User: What surface does this antibody Fv cover on its target, the antitoxin VbhA domain-containing protein from Acidovorax?

Target: MDAALRERTREAMAQTDAIFALEGFEPTPESRVVNAAILDGRVTIPQLIAEMSGYVREHKTMSGFVESRSWASCTHG

Starting Fv: VH: EVKLLESGGGLVKPGGSLKLSCTASGITLSSYYMSWVRQIPEKRLEWVASINKAGLTSYPDSVAGRFTISRDNVRNILYLQMSSLRSEDTALYYCARGQKDGYWGQGTLVTVSS VL: DIVMTQAAFSNPVTLGTSASISCRSTKSLLEFNYGDLLYWYLQKPGQSPQLLIYQGSYRYSGVPNRFSSSGSGTDFTLRISRVEAEDVGVYYCAQLLEYPYTFGGGTKLEIK

Predicted starting complex, target first:
Amino acid sequence: MDAALRERTREAMAQTDAIFALEGFEPTPESRVVNAAILDGRVTIPQLIAEMSGYVREHKTMSGFVESRSWASCTHG
Amino acid sequence: EVKLLESGGGLVKPGGSLKLSCTASGITLSSYYMSWVRQIPEKRLEWVASINKAGLTSYPDSVAGRFTISRDNVRNILYLQMSSLRSEDTALYYCARGQKDGYWGQGTLVTVSS
Amino acid sequence: DIVMTQAAFSNPVTLGTSASISCRSTKSLLEFNYGDLLYWYLQKPGQSPQLLIYQGSYRYSGVPNRFSSSGSGTDFTLRISRVEAEDVGVYYCAQLLEYPYTFGGGTKLEIK
């Protein structure tokens, strides 16, 4: 992910969180792992959405989703 | 201890007006998303107004243009100004804090009847 | 508007056993990084509603771990293990994904 795209993505994430915070919502604890993976290029947003949809179809829950993802680990060279 | 106390309910004729108050202790209202939720006897809960931390207000179509939520940050009071009241507005009105914090008052009854 | 649907009554349960209460929405409530914007409330007789579960599956402070919520998207289930007499009341689900925020019609928990 080039530096300009990473910065725009980070700014969009911060803006979204600011809007939710005004309404009294907090991101899930797992959101830090998800956002780091996106910013590091370990997963794309379309890939993440597709994986979430498949996981919920199969398991009928989001519980355990992030923990089961290969991109959730910060294991890069 | 967080306490929310609603007042100002009563009997009013259709077309009339009422102003509900919610006094708060233990919290600063401007730090929280605040809402009014009503409950019609035997029926579901209905959200009727909210004000977020930035002061932005929201309403469902059923009350938009007739109800106004506001707060006085100096006196730490939340208000619901109701006008053009209809019989279907008859309900117990709750003041509530936030989506995840779960504090509700005991409610104040509004009866709209001829 | 998102319609939240609940049955008016649960299957009656014996004290100390488990109960399940279902809730369905007409639209997925799953929000990226925020979970399902689904909330569960209990209204005990003569009381105001109290929050049990927020953002899909997170228990509100002070709520016993015998209360849990499962499901995602459009189908949700509140489970109450080891039901106690003080669990009697009406359980409401609510969506806070988009305005207007809406509640289900409530499910009355019945004890045999």
């Amino acid at each position: 992910m080039d530096a300009a795209l990473r910065e725009r993505t980070r700014e969009a994430m911060a803006q979204t969180d600011a809007i939710f915070a005004l309404e009294g919502f907090e991101p899930t604890p797992e959101s830090r792992v998800v956002n780091a993976a996106i910013l590091d290029g370990r997963v794309t947003i379309p890939q993440l959405i597709a994986e979430m949809s498949g996981y919920v179809r199969e398991h009928k829950t989001m519980s355990g989703f992030v923990e089961s993802r290969s991109w959730a680990s910060c294991t890069h060279g | 201890e967080v306490k929310l106390l609603e007042s100002g309910g009563g009997l009013v004729k259709p077309g009339g007006s009422l102003k509900l108050s919610c006094t708060a202790s233990g919290i600063t209202l401007s730090s929280y998303y605040m809402s009014w939720v009503r409950q019609i006897p035997e029926k579901r809960l209905e959200w009727v107004a909210s004000i977020n931390k930035a002061g932005l207000t929201s309403y469902p179509d059923s009350v938009a243009g007739r109800f106004t939520i506001s707060r006085d940050n100096v006196r730490n009071i939340l208000y619901l100004q109701m006008s053009s009241l209809r019989s279907e507005d008859t309900a117990l009105y709750y003041c509530a804090r936030g989506q995840k914090d779960g504090y509700w008052g005991q409610g104040t009854l509004v009866t709209v009847s001829s | 508007d998102i319609v939240m649907t609940q049955a008016a009554f649960s299957n009656p349960v014996t004290l100390g056993t488990s109960a399940s209460i279902s809730c369905r929405s007409t639209k997925s409530l799953l929000e990226f990084n925020y979970g399902d914007l689904l909330y569960w409330y209990l209204q005990k007789p003569g009381q105001s509603p109290q929050l049990l579960i927020y953002q899909g599956s997170y228990r509100y402070s002070g709520v016993p771990n015998r209360f849990s919520s499962s499901g995602s998207g459009t189908d949700f289930t509140l489970r109450i293990s080891r039901v106690e007499a003080e669990d009697v009341g009406v359980y409401y689900c609510a969506q806070l994904l988009e305005y207007p925020y809406t509640f289900g019609g409530g499910t009355k928990l019945e004890i045999k």

Advisor: It covers a helix and loop running from Asp17 to Pro29, the next helix, and a largely hydrophobic patch around Met52. Antibody residues carry H: or L: for the heavy or light chain, target residues have no prefix, and numbering is sequential along each chain. All structures and binding effects here are computed, not measured.

User: What does L:p.Asn33His + L:p.Tyr101His do?

Advisor: It gives a predicted loss. In CDR-L1, L:His33 keeps the backbone-to-backbone hydrogen bond with Thr28 and a bond to Asn35, but drops a second bond to Thr28. In CDR-L3, L:Tyr101 only grazes Glu23 and Phe25, and histidine makes no lasting contact. Either change could be responsible.

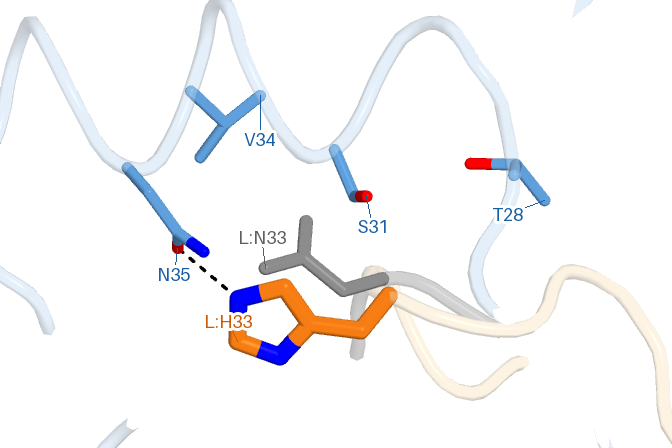
L:p.Asn33His near Thr28 and Asn35, with the old side chain gray, the new orange and target residues blue. Only one of the repeated predictions is pictured each time, with dashes for its possible hydrogen bonds; the text counts only contacts that most of the models share.

User: And L:p.Tyr34Leu + L:p.Tyr99Asn?

Advisor: The predicted loss is large. L:Leu34 still meets Phe20 and Phe25, but lacks tyrosine's hydrogen bond to Asp17 and its packing against Glu26 and Pro27. In CDR-L3, L:Asn99 gives up the bond to Glu23, probably because it is too short.

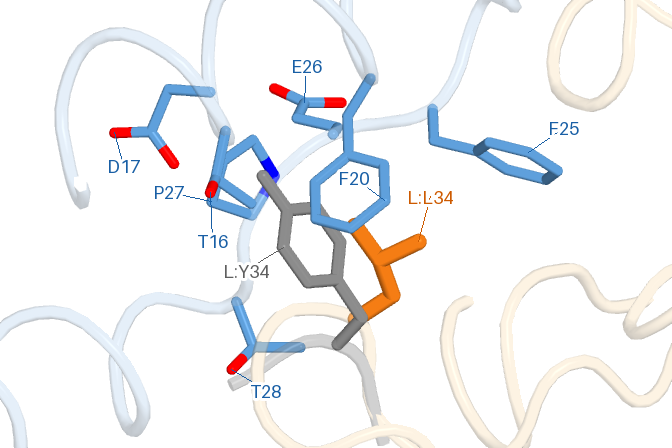
L:p.Tyr34Leu beside Asp17, Phe20 and Phe25.

User: What about H:p.Lys53Gln + L:p.Asn33Leu + L:p.Tyr99Arg?

Advisor: This mutant shows a large predicted loss, leaving the starting Fv as the current lead. Originally, H:Lys53 in CDR-H2 bonds to the backbone of Ala21 and Leu22, L:Asn33 to Thr28 and Asn35, and L:Tyr99 to Glu23. The mutant cannot be placed reliably, so its contacts offer no explanation.

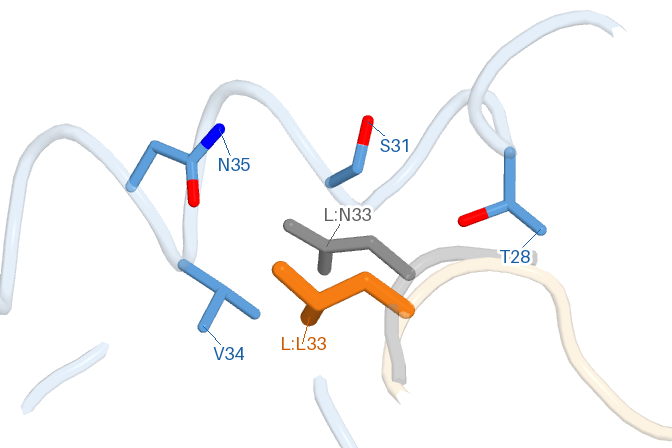
L:p.Asn33Leu with Thr28, Ser31 and Asn35.

User: How does L:p.Phe32Ile + L:p.Tyr99Arg fare?

Advisor: A large predicted gain makes it the current lead. L:Ile32 keeps Leu48 and Met52, trading Val34 and Ile38 for Ile49. L:Arg99 turns the hydrogen bond with Glu23 into a salt bridge. A branched side chain may fit the hydrophobic patch better, and a positive charge suits the glutamate, but their contributions cannot be separated.

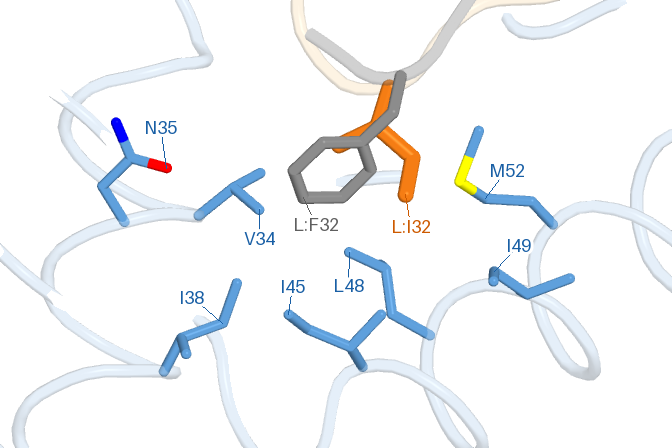
L:p.Phe32Ile among Val34, Leu48, Ile49 and Met52.

User: What happens with L:p.Glu31Phe + L:p.Asp36Arg + L:p.Ser57Asp?

Advisor: There is a predicted gain, and all three changes carry forward. L:Phe31 adds Thr16 to glutamate's contact with Phe20, plausibly because a ring suits that aromatic neighbour. Two previously idle positions also engage: L:Arg36 rests against Val56, and L:Asp57 in CDR-L2 hydrogen-bonds to Thr61 and the Met62 backbone.

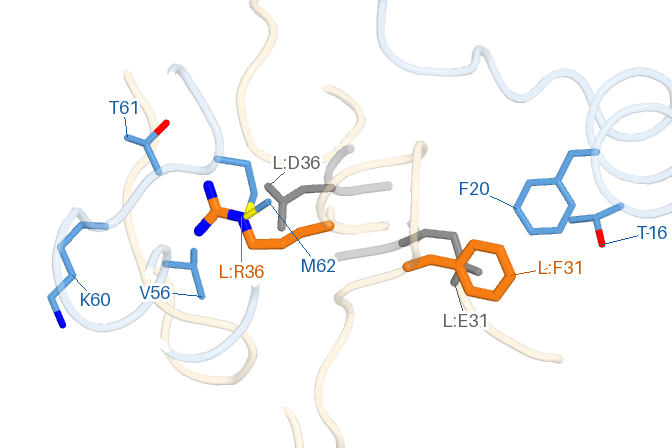
L:p.Glu31Phe + L:p.Asp36Arg with Thr16, Phe20 and Val56.

User: And H:p.Asn52Phe + L:p.Leu30Trp + L:p.Arg36Trp?

Advisor: Together they bring a large predicted loss. H:Phe52 cannot make asparagine's hydrogen bond to Glu23, and neighbouring H:Lys53 loses its bonds to Ala21 and Leu22. L:Trp30 keeps Met52 but exchanges Ser53, Val56 and Met62 for Ile49, while L:Trp36 touches Met52 instead of Val56. The bulky rings may displace both loops.

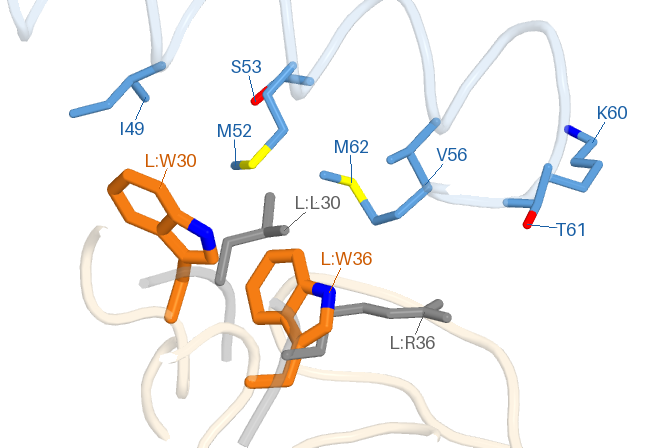
L:p.Leu30Trp + L:p.Arg36Trp near Met52, Val56 and Met62.

User: What follows from H:p.Tyr33Ala + L:p.Ile32Gln + L:p.Asp57Phe?

Advisor: A large loss is predicted. The current lead has H:Tyr33 of CDR-H1 against Glu23, L:Ile32 in the hydrophobic patch and L:Asp57 bonded to Thr61. Each change removes the chemistry behind one of these contacts, but without a dependable model of the complex, the cause is uncertain.

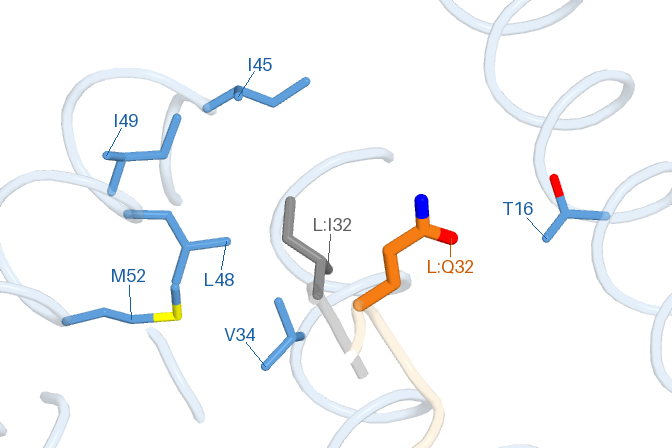
L:p.Ile32Gln with Leu48, Ile49 and Met52.

User: How about H:p.Asn52Arg + L:p.Asn33Phe?

Advisor: That pair produces a large predicted loss. H:Arg52 forms a salt bridge with Glu23 in place of a hydrogen bond, yet H:Lys53 again loses its bonds to the target backbone. L:Phe33 reaches Ile38 but sacrifices the hydrogen bond to Asn35. Both sites seem to prefer a small polar residue.

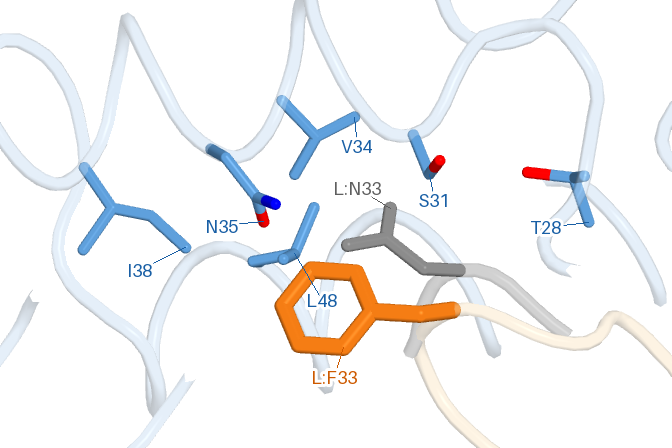
L:p.Asn33Phe beside Thr28, Asn35 and Ile38.

User: What does L:p.Phe31Glu + L:p.Ile32Phe do?

Advisor: Restoring these starting residues causes a large predicted loss. L:Glu31 loses Thr16, L:Phe32 loses Ile49, and nearby L:Arg36 leaves Val56. L:Arg99 and L:Asp57 are still present, so the reverted pair appears to matter in its own right.

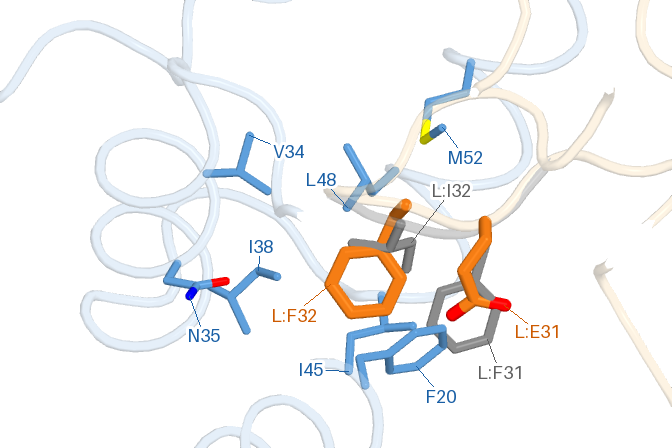
L:p.Phe31Glu + L:p.Ile32Phe with Phe20, Leu48 and Met52.

User: And H:p.Asp101Gly + L:p.Tyr60Asp?

Advisor: This mutant earns a predicted gain and becomes the current lead. Neither position, in CDR-H3 and CDR-L2 respectively, touches the target consistently before or after, so the contacts do not explain the result.

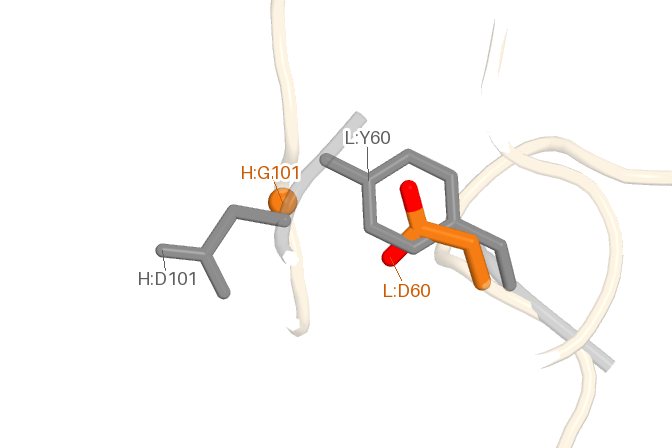
H:p.Asp101Gly + L:p.Tyr60Asp, with no target residue near enough to draw.

User: What about L:p.Leu30Ile + L:p.Ile32Val + L:p.Arg36Tyr?

Advisor: The result is a large predicted loss. L:Ile30 drops Ser53, L:Val32 keeps Met52 but loses Leu48 and Ile49, and L:Tyr36 leaves Val56 and merely brushes Met62. The salt bridge from H:Lys100 to Glu26 also disappears. Even conservative swaps may leave this patch poorly filled.

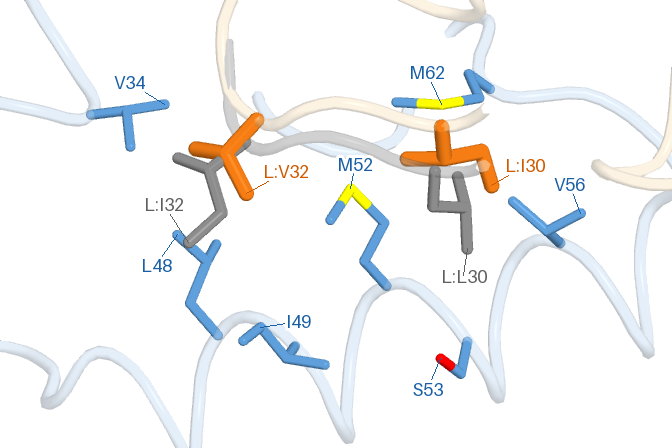
L:p.Leu30Ile + L:p.Ile32Val near Leu48, Ile49, Met52 and Val56.

User: How does L:p.Gly35Leu + L:p.Arg36Gln fare?

Advisor: It suffers a large predicted loss. In the current lead, L:Gly35 skims Thr28 and Met62, and L:Arg36 meets Val56. Leucine might crowd that space or distort the loop, though this is conjecture because the mutant has no reliable placement.

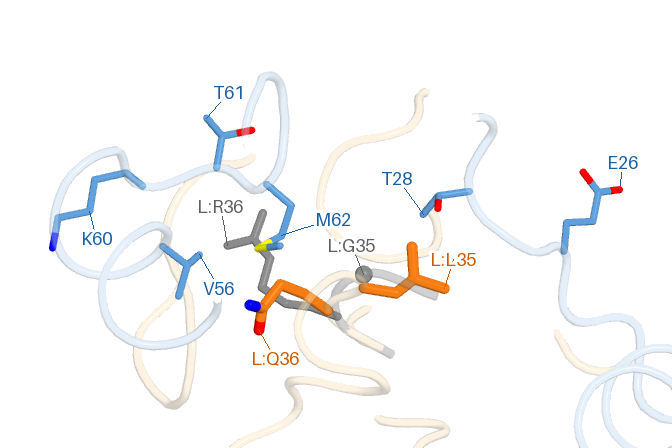
L:p.Gly35Leu + L:p.Arg36Gln laid onto the earlier design's pose, near Thr28, Val56 and Met62.

User: And L:p.Leu30Ser + L:p.Tyr58Arg?

Advisor: A loss is predicted. Leucine's packing against Met52, Ser53, Val56 and Met62 shrinks to a faint touch on Met52. L:Arg58, replacing a tyrosine that grazes Thr28 and Pro29, gains a salt bridge to Glu26. However, H:Lys100 loses its own, so the new bridge may simply replace the old.

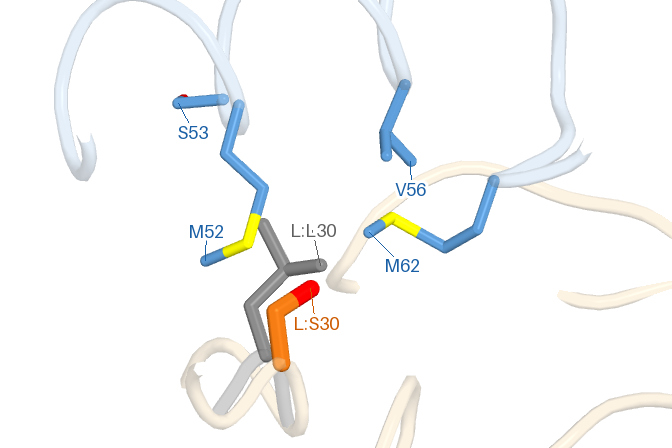
L:p.Leu30Ser with Met52, Ser53, Val56 and Met62.

User: What comes of L:p.Phe31Thr + L:p.Leu96Val?

Advisor: It yields a predicted loss. L:Thr31 gives up Thr16 and Phe20 and hardly reaches Met52, which L:Ile32 no longer contacts. L:Val96 in CDR-L3 meets Phe25 just as leucine does, making the missing ring the likelier cause.

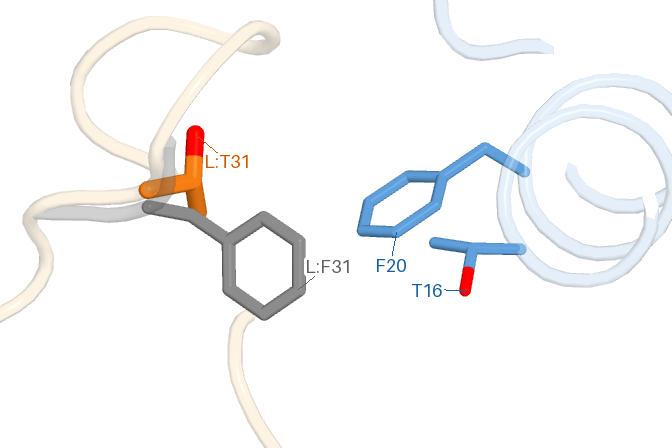
L:p.Phe31Thr beside Thr16 and Phe20.

User: What about L:p.Tyr34Phe + L:p.Arg99Tyr?

Advisor: Here the predicted loss is large. L:Phe34 preserves the ring's packing but has no hydroxyl to bond with Asp17, and L:Tyr99 reduces the Glu23 salt bridge to a hydrogen bond. Both changes alter contacts with target acids, and neither can be blamed alone.

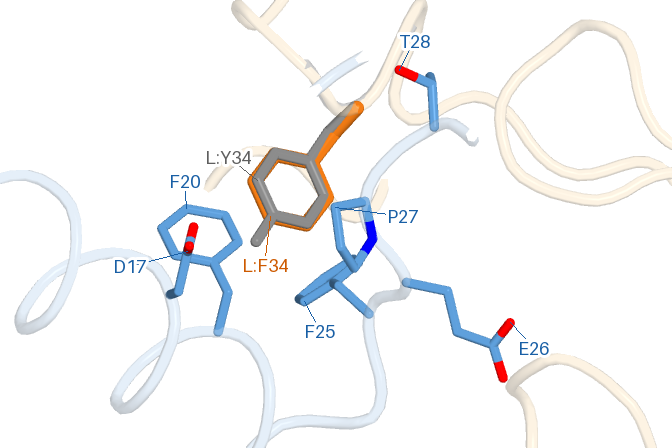
L:p.Tyr34Phe among Asp17, Phe20, Phe25 and Pro27.

User: Which design is best overall?

Advisor: The current lead, with a large predicted gain over the start. It carries H:p.Asp101Gly + L:p.Glu31Phe + L:p.Phe32Ile + L:p.Asp36Arg + L:p.Ser57Asp + L:p.Tyr60Asp + L:p.Tyr99Arg.

Its sequence: VH: EVKLLESGGGLVKPGGSLKLSCTASGITLSSYYMSWVRQIPEKRLEWVASINKAGLTSYPDSVAGRFTISRDNVRNILYLQMSSLRSEDTALYYCARGQKGGYWGQGTLVTVSS VL: DIVMTQAAFSNPVTLGTSASISCRSTKSLLFINYGRLLYWYLQKPGQSPQLLIYQGDYRDSGVPNRFSSSGSGTDFTLRISRVEAEDVGVYYCAQLLERPYTFGGGTKLEIK

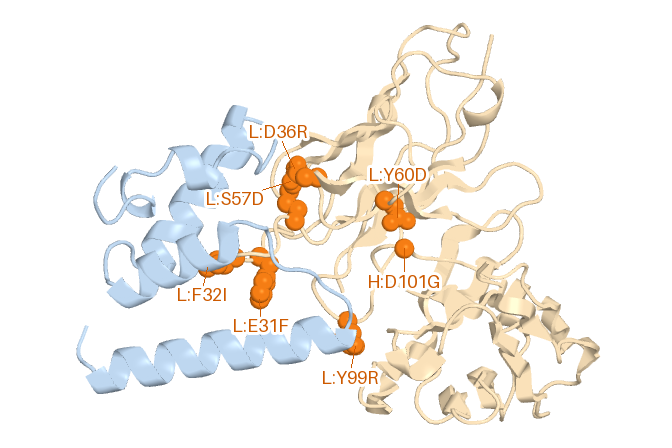
The whole final complex, with the target pale blue, the binder pale orange and side chains that differ from the start as orange spheres.

User: What does this target want from a binder?

Advisor: The predictions favor an interface centred on CDR-L1. Aliphatic L:Leu30 and L:Ile32 fill the patch around Met52, aromatic L:Phe31 covers Thr16 and Phe20, and L:Arg36 reaches Val56. Small, polar L:Asn33 bonds to Thr28 and Asn35, while L:Tyr34 offers both a ring for packing and a hydroxyl for Asp17.

Around that loop, they favor positive charges facing the target's glutamates, L:Arg99 at Glu23 and H:Lys100 at Glu26, along with hydrogen bonds from H:Asn52, H:Lys53 and L:Asp57.

They disfavor bulky replacements for H:Asn52, L:Asn33 or L:Gly35, resizing L:Leu30 or L:Ile32, and stripping the ring from L:Phe31 or the hydroxyl from L:Tyr34. Because every mutant combines changes, each preference for a single position remains an inference.